# Changing a minibinder against a Smr/MutS family protein

The target is a Smr/MutS family protein from a Bacteroidia bacterium.

Target sequence: MGKLKLDLHDIYNNTKAIDKALEEIFEEAVEKKIKEVEIIPGKGSGQLRKKVHRFLQKPHIRPLYHRIVNDAKNHGRLFVYFKFK

Starting binder: NEIREAISYINLSEEYIYRYMSILTLIRSEFEGSSYGPEVDRILQRIFDRLFNRLDIYDAIIAALEAALANQ

Modelled complex:
């Protein structure tokens, strides 16, 4: 119950859908006090990976999480860890 | 092929930038409760902005090199 997964592979061409999905997963993570969010931007797409990392540094998102871990070997996958008690 | 080798080096450089951003994010979190927290956050934000600009430049160079390969 402490994990969520967001796979962006199927919507990589839809900027509005990507932004919405990212906002919604963070809203859900905060609401449900989720400890880990896995984000999968898709294999071979450096642009979406960069967009996700830009999102993570936005002022309204940045304070919500504790750290990120990159797994470039697995489709640019990254893990966002939250610090809830 | 020198063009392919250049693309490889730039891709590796981008990977190091993403790993560096992960480290900077952890540093920010370690200072969150400190009296230095706001100052660290401001410094790190400027560093992040420059890192994203570097990634944009690298992506543009890669696109140009890939176009050059396609014309060979």
């Amino acid at each position: 119950m402490g994990k969520l997964k967001l796979d962006l592979h199927d919507i990589y061409n839809n900027t509005k859908a990507i932004d919405k999905a990212l906002e919604e997963i963070f809203e859900e993570a905060v609401e449900k006090k989720i400890k880990e969010v896995e984000i999968i931007p898709g294999k071979g797409s450096g642009q979406l990976r960069k967009k996700v990392h830009r999102f993570l540094q936005k002022p309204h998102i940045r304070p919500l999480y504790h750290r990120i871990v990159n797994d470039a070997k697995n489709h640019g996958r990254l893990f966002v860890y939250f610090k809830f008690k | 092929n020198e063009i392919r080798e250049a693309i490889s080096y730039i891709n590796l450089s981008e990977e190091y930038i993403y790993r560096y951003m992960s480290i900077l994010t952890l540093i920010r979190s370690e200072f969150e409760g400190s009296s230095y927290g706001p100052e660290v956050d401001r410094i790190l934000q400027r560093i992040f902005d420059r890192l994203f600009n570097r990634l944009d430049i690298y992506d543009a160079i890669i696109a140009a090199l890939e176009a050059a390969l396609a014309n060979q």

Every structure and binding outcome here is computed rather than measured.

## The target's strands and neighbouring helix

How does a candidate with histidine in place of binder Ser22 and serine in place of Thr25 bind, compared with the starting design?

Prediction: Far more weakly, so the start remains the running best. On the binder's first helix, position 22 trades its hydrogen bond to target Asn70 for one to the Ile68 backbone. The smaller Ser25 loses packing against target Tyr65 and Ile68, possibly leaving that patch poorly covered.

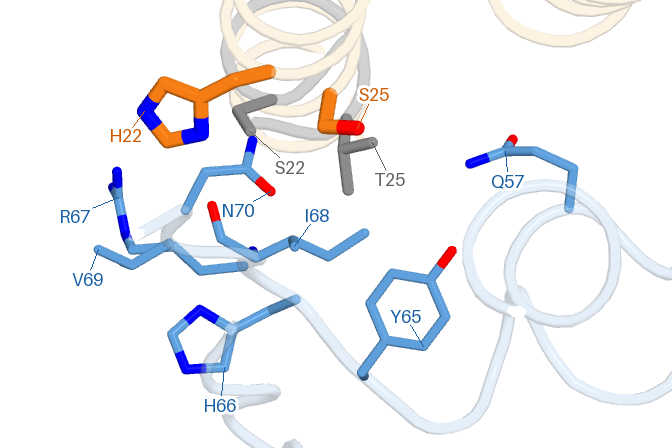
His22 and Ser25 (orange) replace the old side chains (gray) near target Tyr65, Ile68 and Asn70 (blue). Dashes in these pictures mark polar contacts in a single prediction; a bond that most other predictions lack is treated as absent in the text.

Will the target be bound less tightly with glutamine in place of binder Phe52 and lysine in place of Leu55?

Prediction: Yes, far less tightly, with no reliable bound arrangement. From the second helix, Phe52 ordinarily covers target His53, Arg54 and Gln57, while Leu55 meets target Lys50. Lost hydrophobic surface and repulsion between lysines could both contribute.

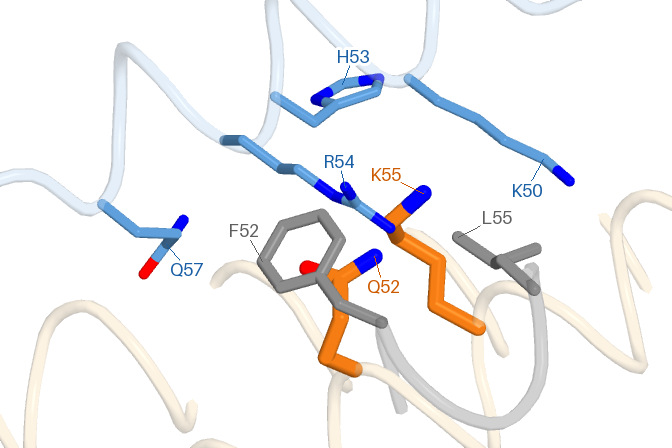
The changes to Gln52 and Lys55, with target Lys50, His53, Arg54 and Gln57.

Does tyrosine in place of binder Leu26, with serine in place of Phe52, weaken binding?

Prediction: Yes, greatly, and the binder's placement becomes uncertain. Leu26 normally rests against target Arg67. Tyrosine may fit poorly there, and serine is probably too small to replace Phe52's ring.

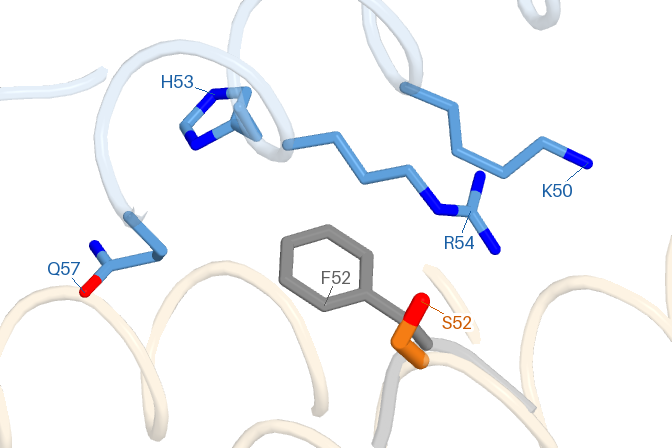
The Ser52 variant on the earlier pose, with target His53, Arg54 and Gln57.

Would asparagine in place of Arg19 and valine in place of Phe48 hurt the binder's grip?

Prediction: No, binding should hold about steady, and neither change is kept. Asn19 gains a hydrogen bond to target Asn70, which arginine only grazes. Val48 still meets target Gln57, suggesting that a smaller hydrophobic group can serve.

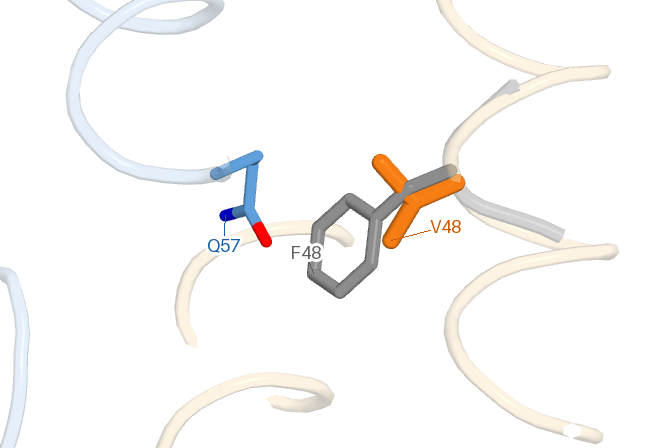
Valine in place of Phe48, beside target Gln57.

Would tyrosine in place of binder Ser29 and glutamine in place of Asp59 help or hurt?

Prediction: Help, and both enter the running best. Tyr29 gives up serine's hydrogen bond to the target's His66 backbone but lies against both His66 and Lys83. Gln59 replaces a salt bridge to target Lys50 and a hydrogen bond to Gln47 with packing against both, plus hydrogen bonds to Lys50 and the Gly46 backbone. Broader contact at either site could explain the gain.

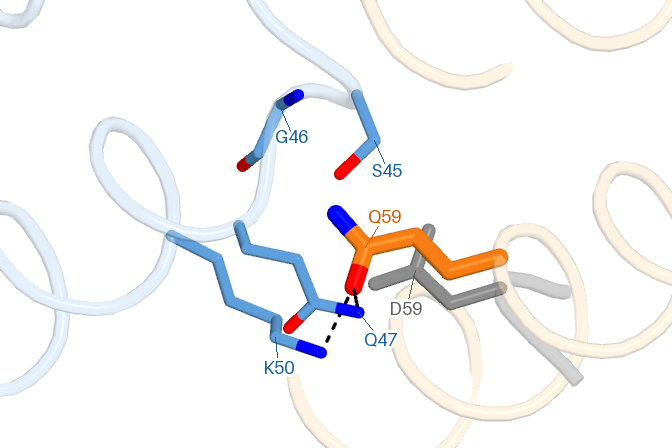
Glutamine in place of Asp59, beside target Gly46, Gln47 and Lys50.

## Along the binder's first helix

Could phenylalanine in place of Tyr18 and valine in place of Leu44 cost the binder some grip?

Prediction: Yes, the grip loosens. Phe18 still lies against target Arg49 and His53 but lacks the hydroxyl that bonds to the Lys50 backbone. That seems the likelier cause, although position 44, which has no lasting target contact, could affect the binder's fold.

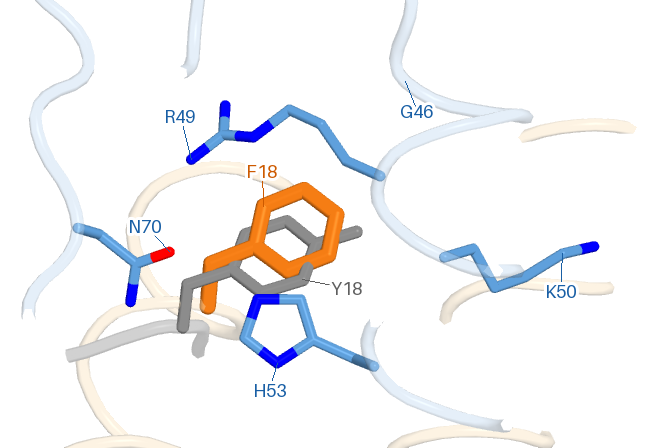
Phenylalanine in place of Tyr18, beside target Arg49, Lys50 and His53.

How does a candidate with arginine in place of binder Leu26 and alanine in place of Asn53 compare with the running best?

Prediction: It binds about equally and is set aside. Arg26 loses leucine's packing against target Arg67, so that contact appears dispensable. Binder position 53 makes no stable target contact either way.

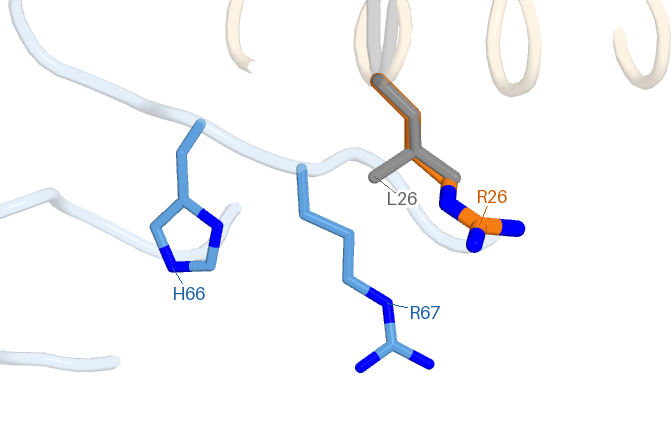
Arginine in place of Leu26, near target His66 and Arg67.

Will the target be bound less tightly with methionine in place of binder Glu15 and leucine in place of Tyr18?

Prediction: Yes, far less tightly. Uncharged Met15 loses the salt bridge to target Arg49 and the contact with Ala72. Leu18 still touches target Arg49 and His53 but loses both hydrogen bonds, suggesting that packing alone is insufficient here.

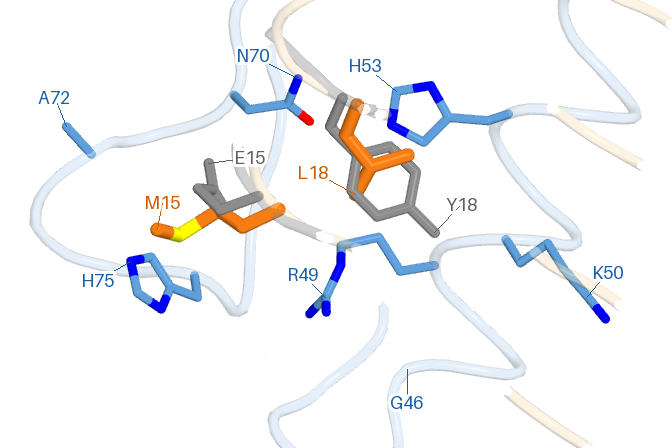
The changes to Met15 and Leu18, with target Arg49, His53 and Ala72.

## Around the target's Gln57 and basic side chains

Does tyrosine in place of binder Arg28, with glutamine in place of Phe48, weaken binding?

Prediction: Yes, severely, leaving no dependable pose. In the running best, Arg28 hydrogen-bonds to target Gln57 and lies against Arg62 despite their shared charge, while Phe48 also meets Gln57. Losing either arginine's bonding group or the hydrophobic ring could be responsible.

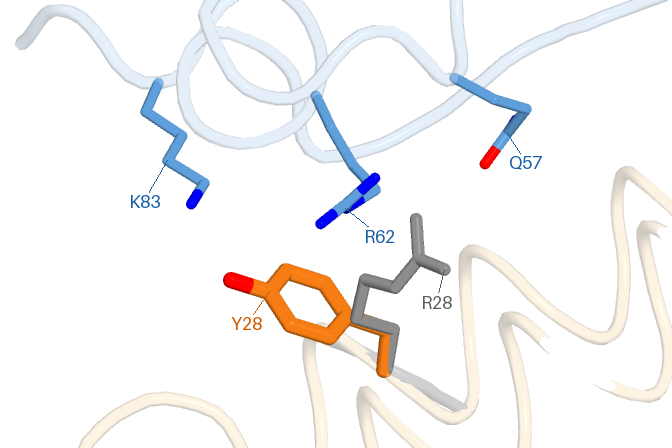
The Tyr28 variant on the earlier pose, with target Gln57 and Arg62.

Would phenylalanine in place of Glu32 and methionine in place of Asp56 hurt the binder's grip?

Prediction: Yes, badly, and no convincing complex emerges. Glu32 normally pairs with target Lys83, and Asp56 with target Lys50 and Arg54. Neutral replacements cannot form these salt bridges, which probably explains the loss.

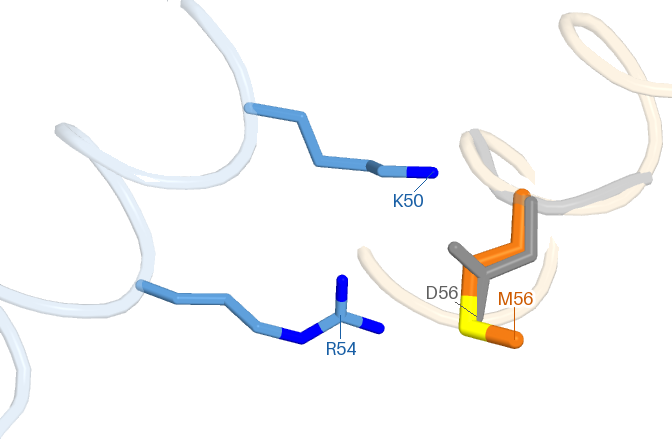
The Met56 variant on the earlier pose, with target Lys50 and Arg54.

Would alanine in place of binder Glu32 and tyrosine in place of Phe48 help or hurt?

Prediction: Hurt. Ala32 forfeits the salt bridge to target Lys83, while Tyr48 keeps the contact with target Gln57. The missing charge is a plausible cause, though the added hydroxyl may also cost something.

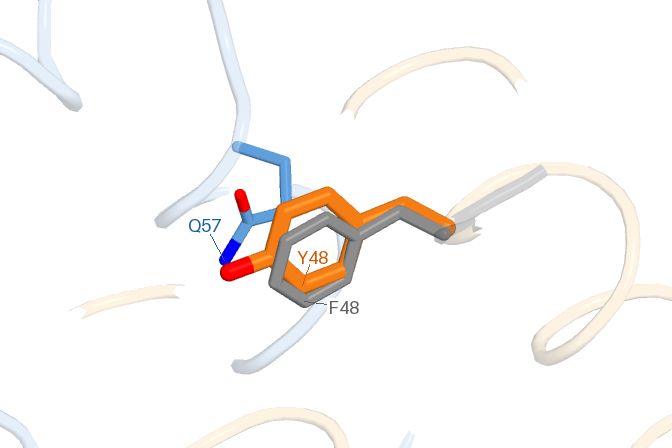
Tyrosine in place of Phe48, beside target Gln57.

Could tyrosine in place of Leu26 and aspartate in place of Phe52 cost the binder some grip?

Prediction: Yes, a great deal, and the binder cannot be placed with confidence. Even with positive target residues nearby, a short acid seems unable to replace Phe52's broad packing. Tyr26, replacing the leucine against target Arg67, again may share the blame.

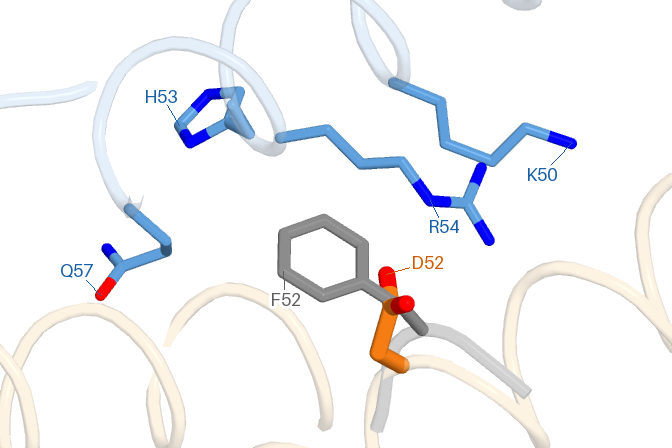
The Asp52 variant on the earlier pose, with target Lys50, His53 and Arg54.

## From the target's Ile68 to His53

How does a candidate with glutamine in place of binder Arg19 and valine in place of Thr25 compare with the running best?

Prediction: It binds more tightly, and both changes carry forward. Valine swaps threonine's hydroxyl for a methyl and adds target Ile68 to its contacts with Tyr65 and Arg67. Position 19 still only brushes target Asn70. A better hydrophobic fit may outweigh the accompanying loss of binder Ser22's hydrogen bonds, though neither change is tested alone.

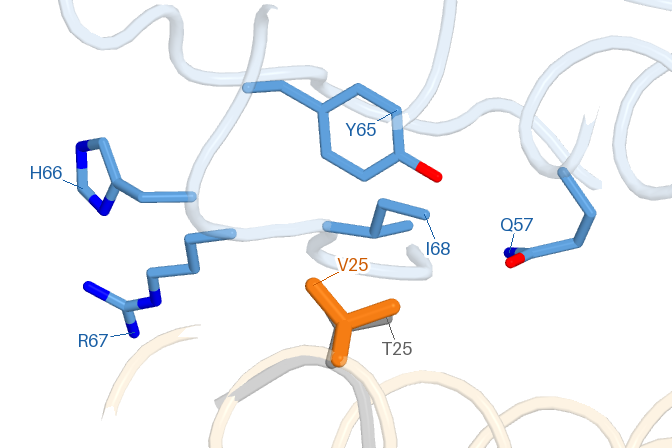
Valine in place of Thr25, beside target Tyr65, Arg67 and Ile68.

Will the target be bound less tightly with glutamate in place of both binder Tyr18 and Gln19?

Prediction: Yes, far less tightly, and the binder shifts. Glu18 meets target Arg54 instead of Arg49 and His53, Glu19 grazes target Lys50, and binder Glu15 loses its salt bridge. The tyrosine may help hold this helix in position.

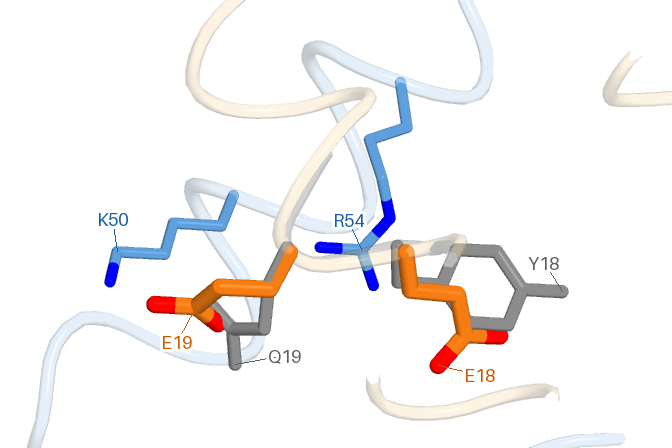
The changes to Glu18 and Glu19 near target Lys50 and Arg54, with the old binder laid onto the new pose.

Does histidine in place of binder Tyr18, with glutamine in place of Asp41, weaken binding?

Prediction: Yes, sharply. The shorter His18 hydrogen-bonds to target His53 instead of the Lys50 backbone, and neutral Gln41 loses the salt bridge to target Arg62. Binder Ser22 regains its hydrogen bonds, apparently without compensating.

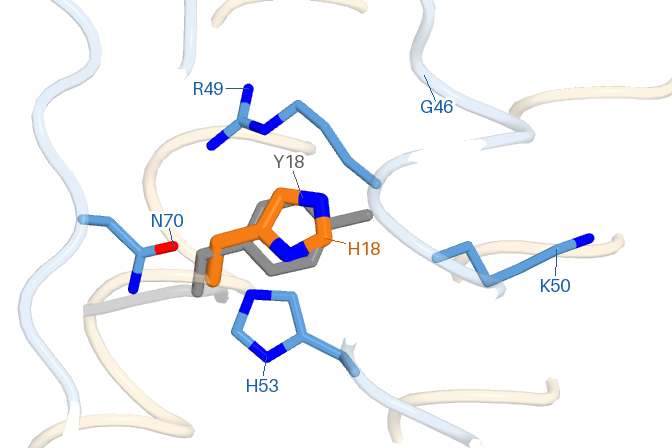
Histidine in place of Tyr18, beside target Arg49, Lys50 and His53.

## The binder's second helix and the target's Arg62

Would asparagine in place of Gln45 and tyrosine in place of Phe52 hurt the binder's grip?

Prediction: Yes, greatly. Tyr52 keeps the ring's contacts and adds a hydrogen bond to the target's His53 backbone, but Asn45 scarcely reaches target Arg62. Packing against target Ile68 and Gln47 also disappears. These modest differences do not fully explain so large a loss.

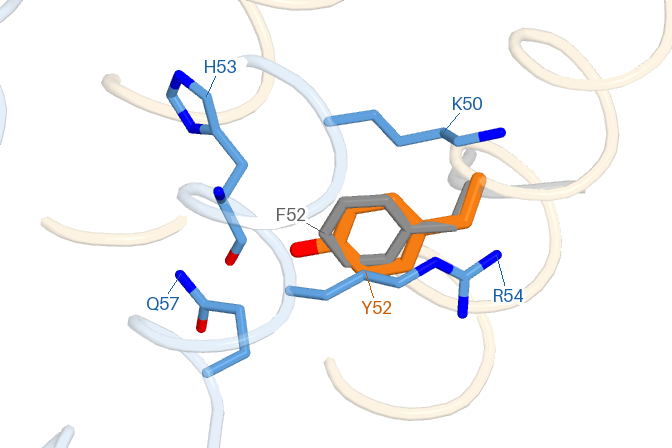
Tyrosine in place of Phe52, beside target His53, Arg54 and Gln57.

Would glutamate in place of binder Asp41 and tryptophan in place of Gln59 help or hurt?

Prediction: Hurt, severely, with no trustworthy pose. Glutamate retains the charge that pairs with target Arg62, so suspicion falls on tryptophan, which may be too bulky for glutamine's site beside target Gly46, Gln47 and Lys50.

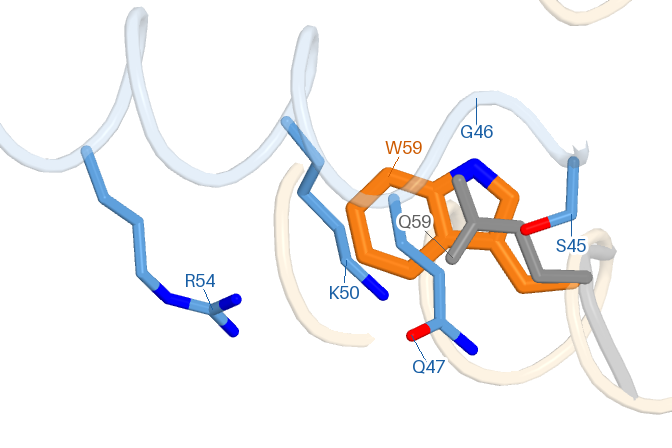
The Trp59 variant on the earlier pose, with target Gly46, Gln47 and Lys50.

Could tryptophan in place of both Arg28 and Asp41 cost the binder some grip?

Prediction: Yes, much of it, and the docking becomes uncertain. Two large rings probably cannot replace Arg28's hydrogen bonds to target Gln57 and Tyr65, or Asp41's pairing with target Arg62.

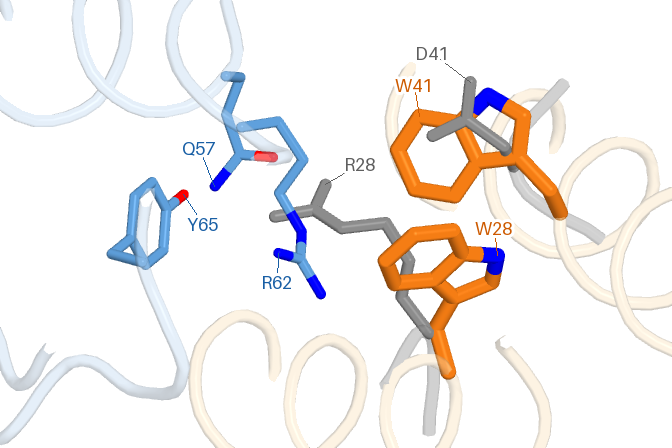
The changes to Trp28 and Trp41, with target Gln57, Arg62 and Tyr65.

How does a candidate with glutamate in place of binder Asp41 and aspartate in place of Gln59 compare with the running best?

Prediction: It binds about equally, so the running best stands. Glu41 keeps the salt bridge to target Arg62, while Asp59 recovers its original bonds to target Gln47 and Lys50. This points to Trp59 as the earlier problem, and hints that Tyr29 matters more than Gln59 in their shared gain.

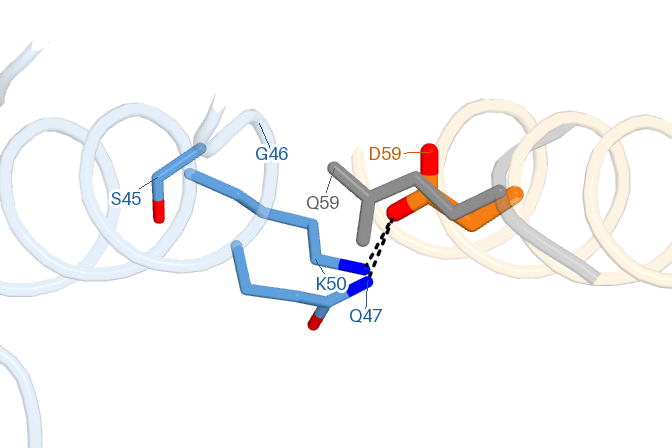
Aspartate in place of Gln59, beside target Gln47 and Lys50.

## The whole interface

The overall best carries Gln19, Val25, Tyr29 and Gln59, and is predicted to bind far better than the start, with a confidently modelled interface.

Final binder: NEIREAISYINLSEEYIYQYMSILVLIRYEFEGSSYGPEVDRILQRIFDRLFNRLDIYQAIIAALEAALANQ

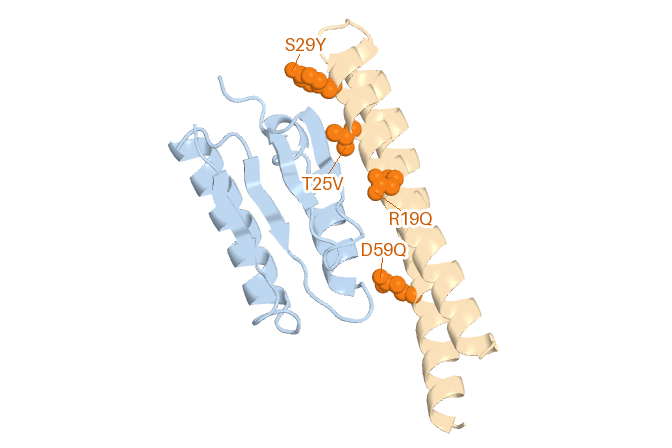
The final complex, with the target pale blue, the binder pale orange and the changed side chains as orange spheres.

The predictions favor two aromatic binder residues against target His53: tyrosine at 18, whose hydroxyl reaches the target's backbone, and phenylalanine at 52. They also favor acids at binder positions 15, 32, 41 and 56, facing target Arg49, Lys83, Arg62 and the Lys50 and Arg54 pair, respectively. Binder Val25, Arg28 and Tyr29 supply compact hydrophobic packing, hydrogen bonds and a broad ring. Position 48 appears to accept phenylalanine or valine, and 59 glutamine or aspartate.

Because the changes come in pairs, individual preferences remain inferences. Within that limit, the predictions argue against replacing Tyr18 or Phe52, neutralizing those four acids, or putting bulky rings at 28, 41 or 59.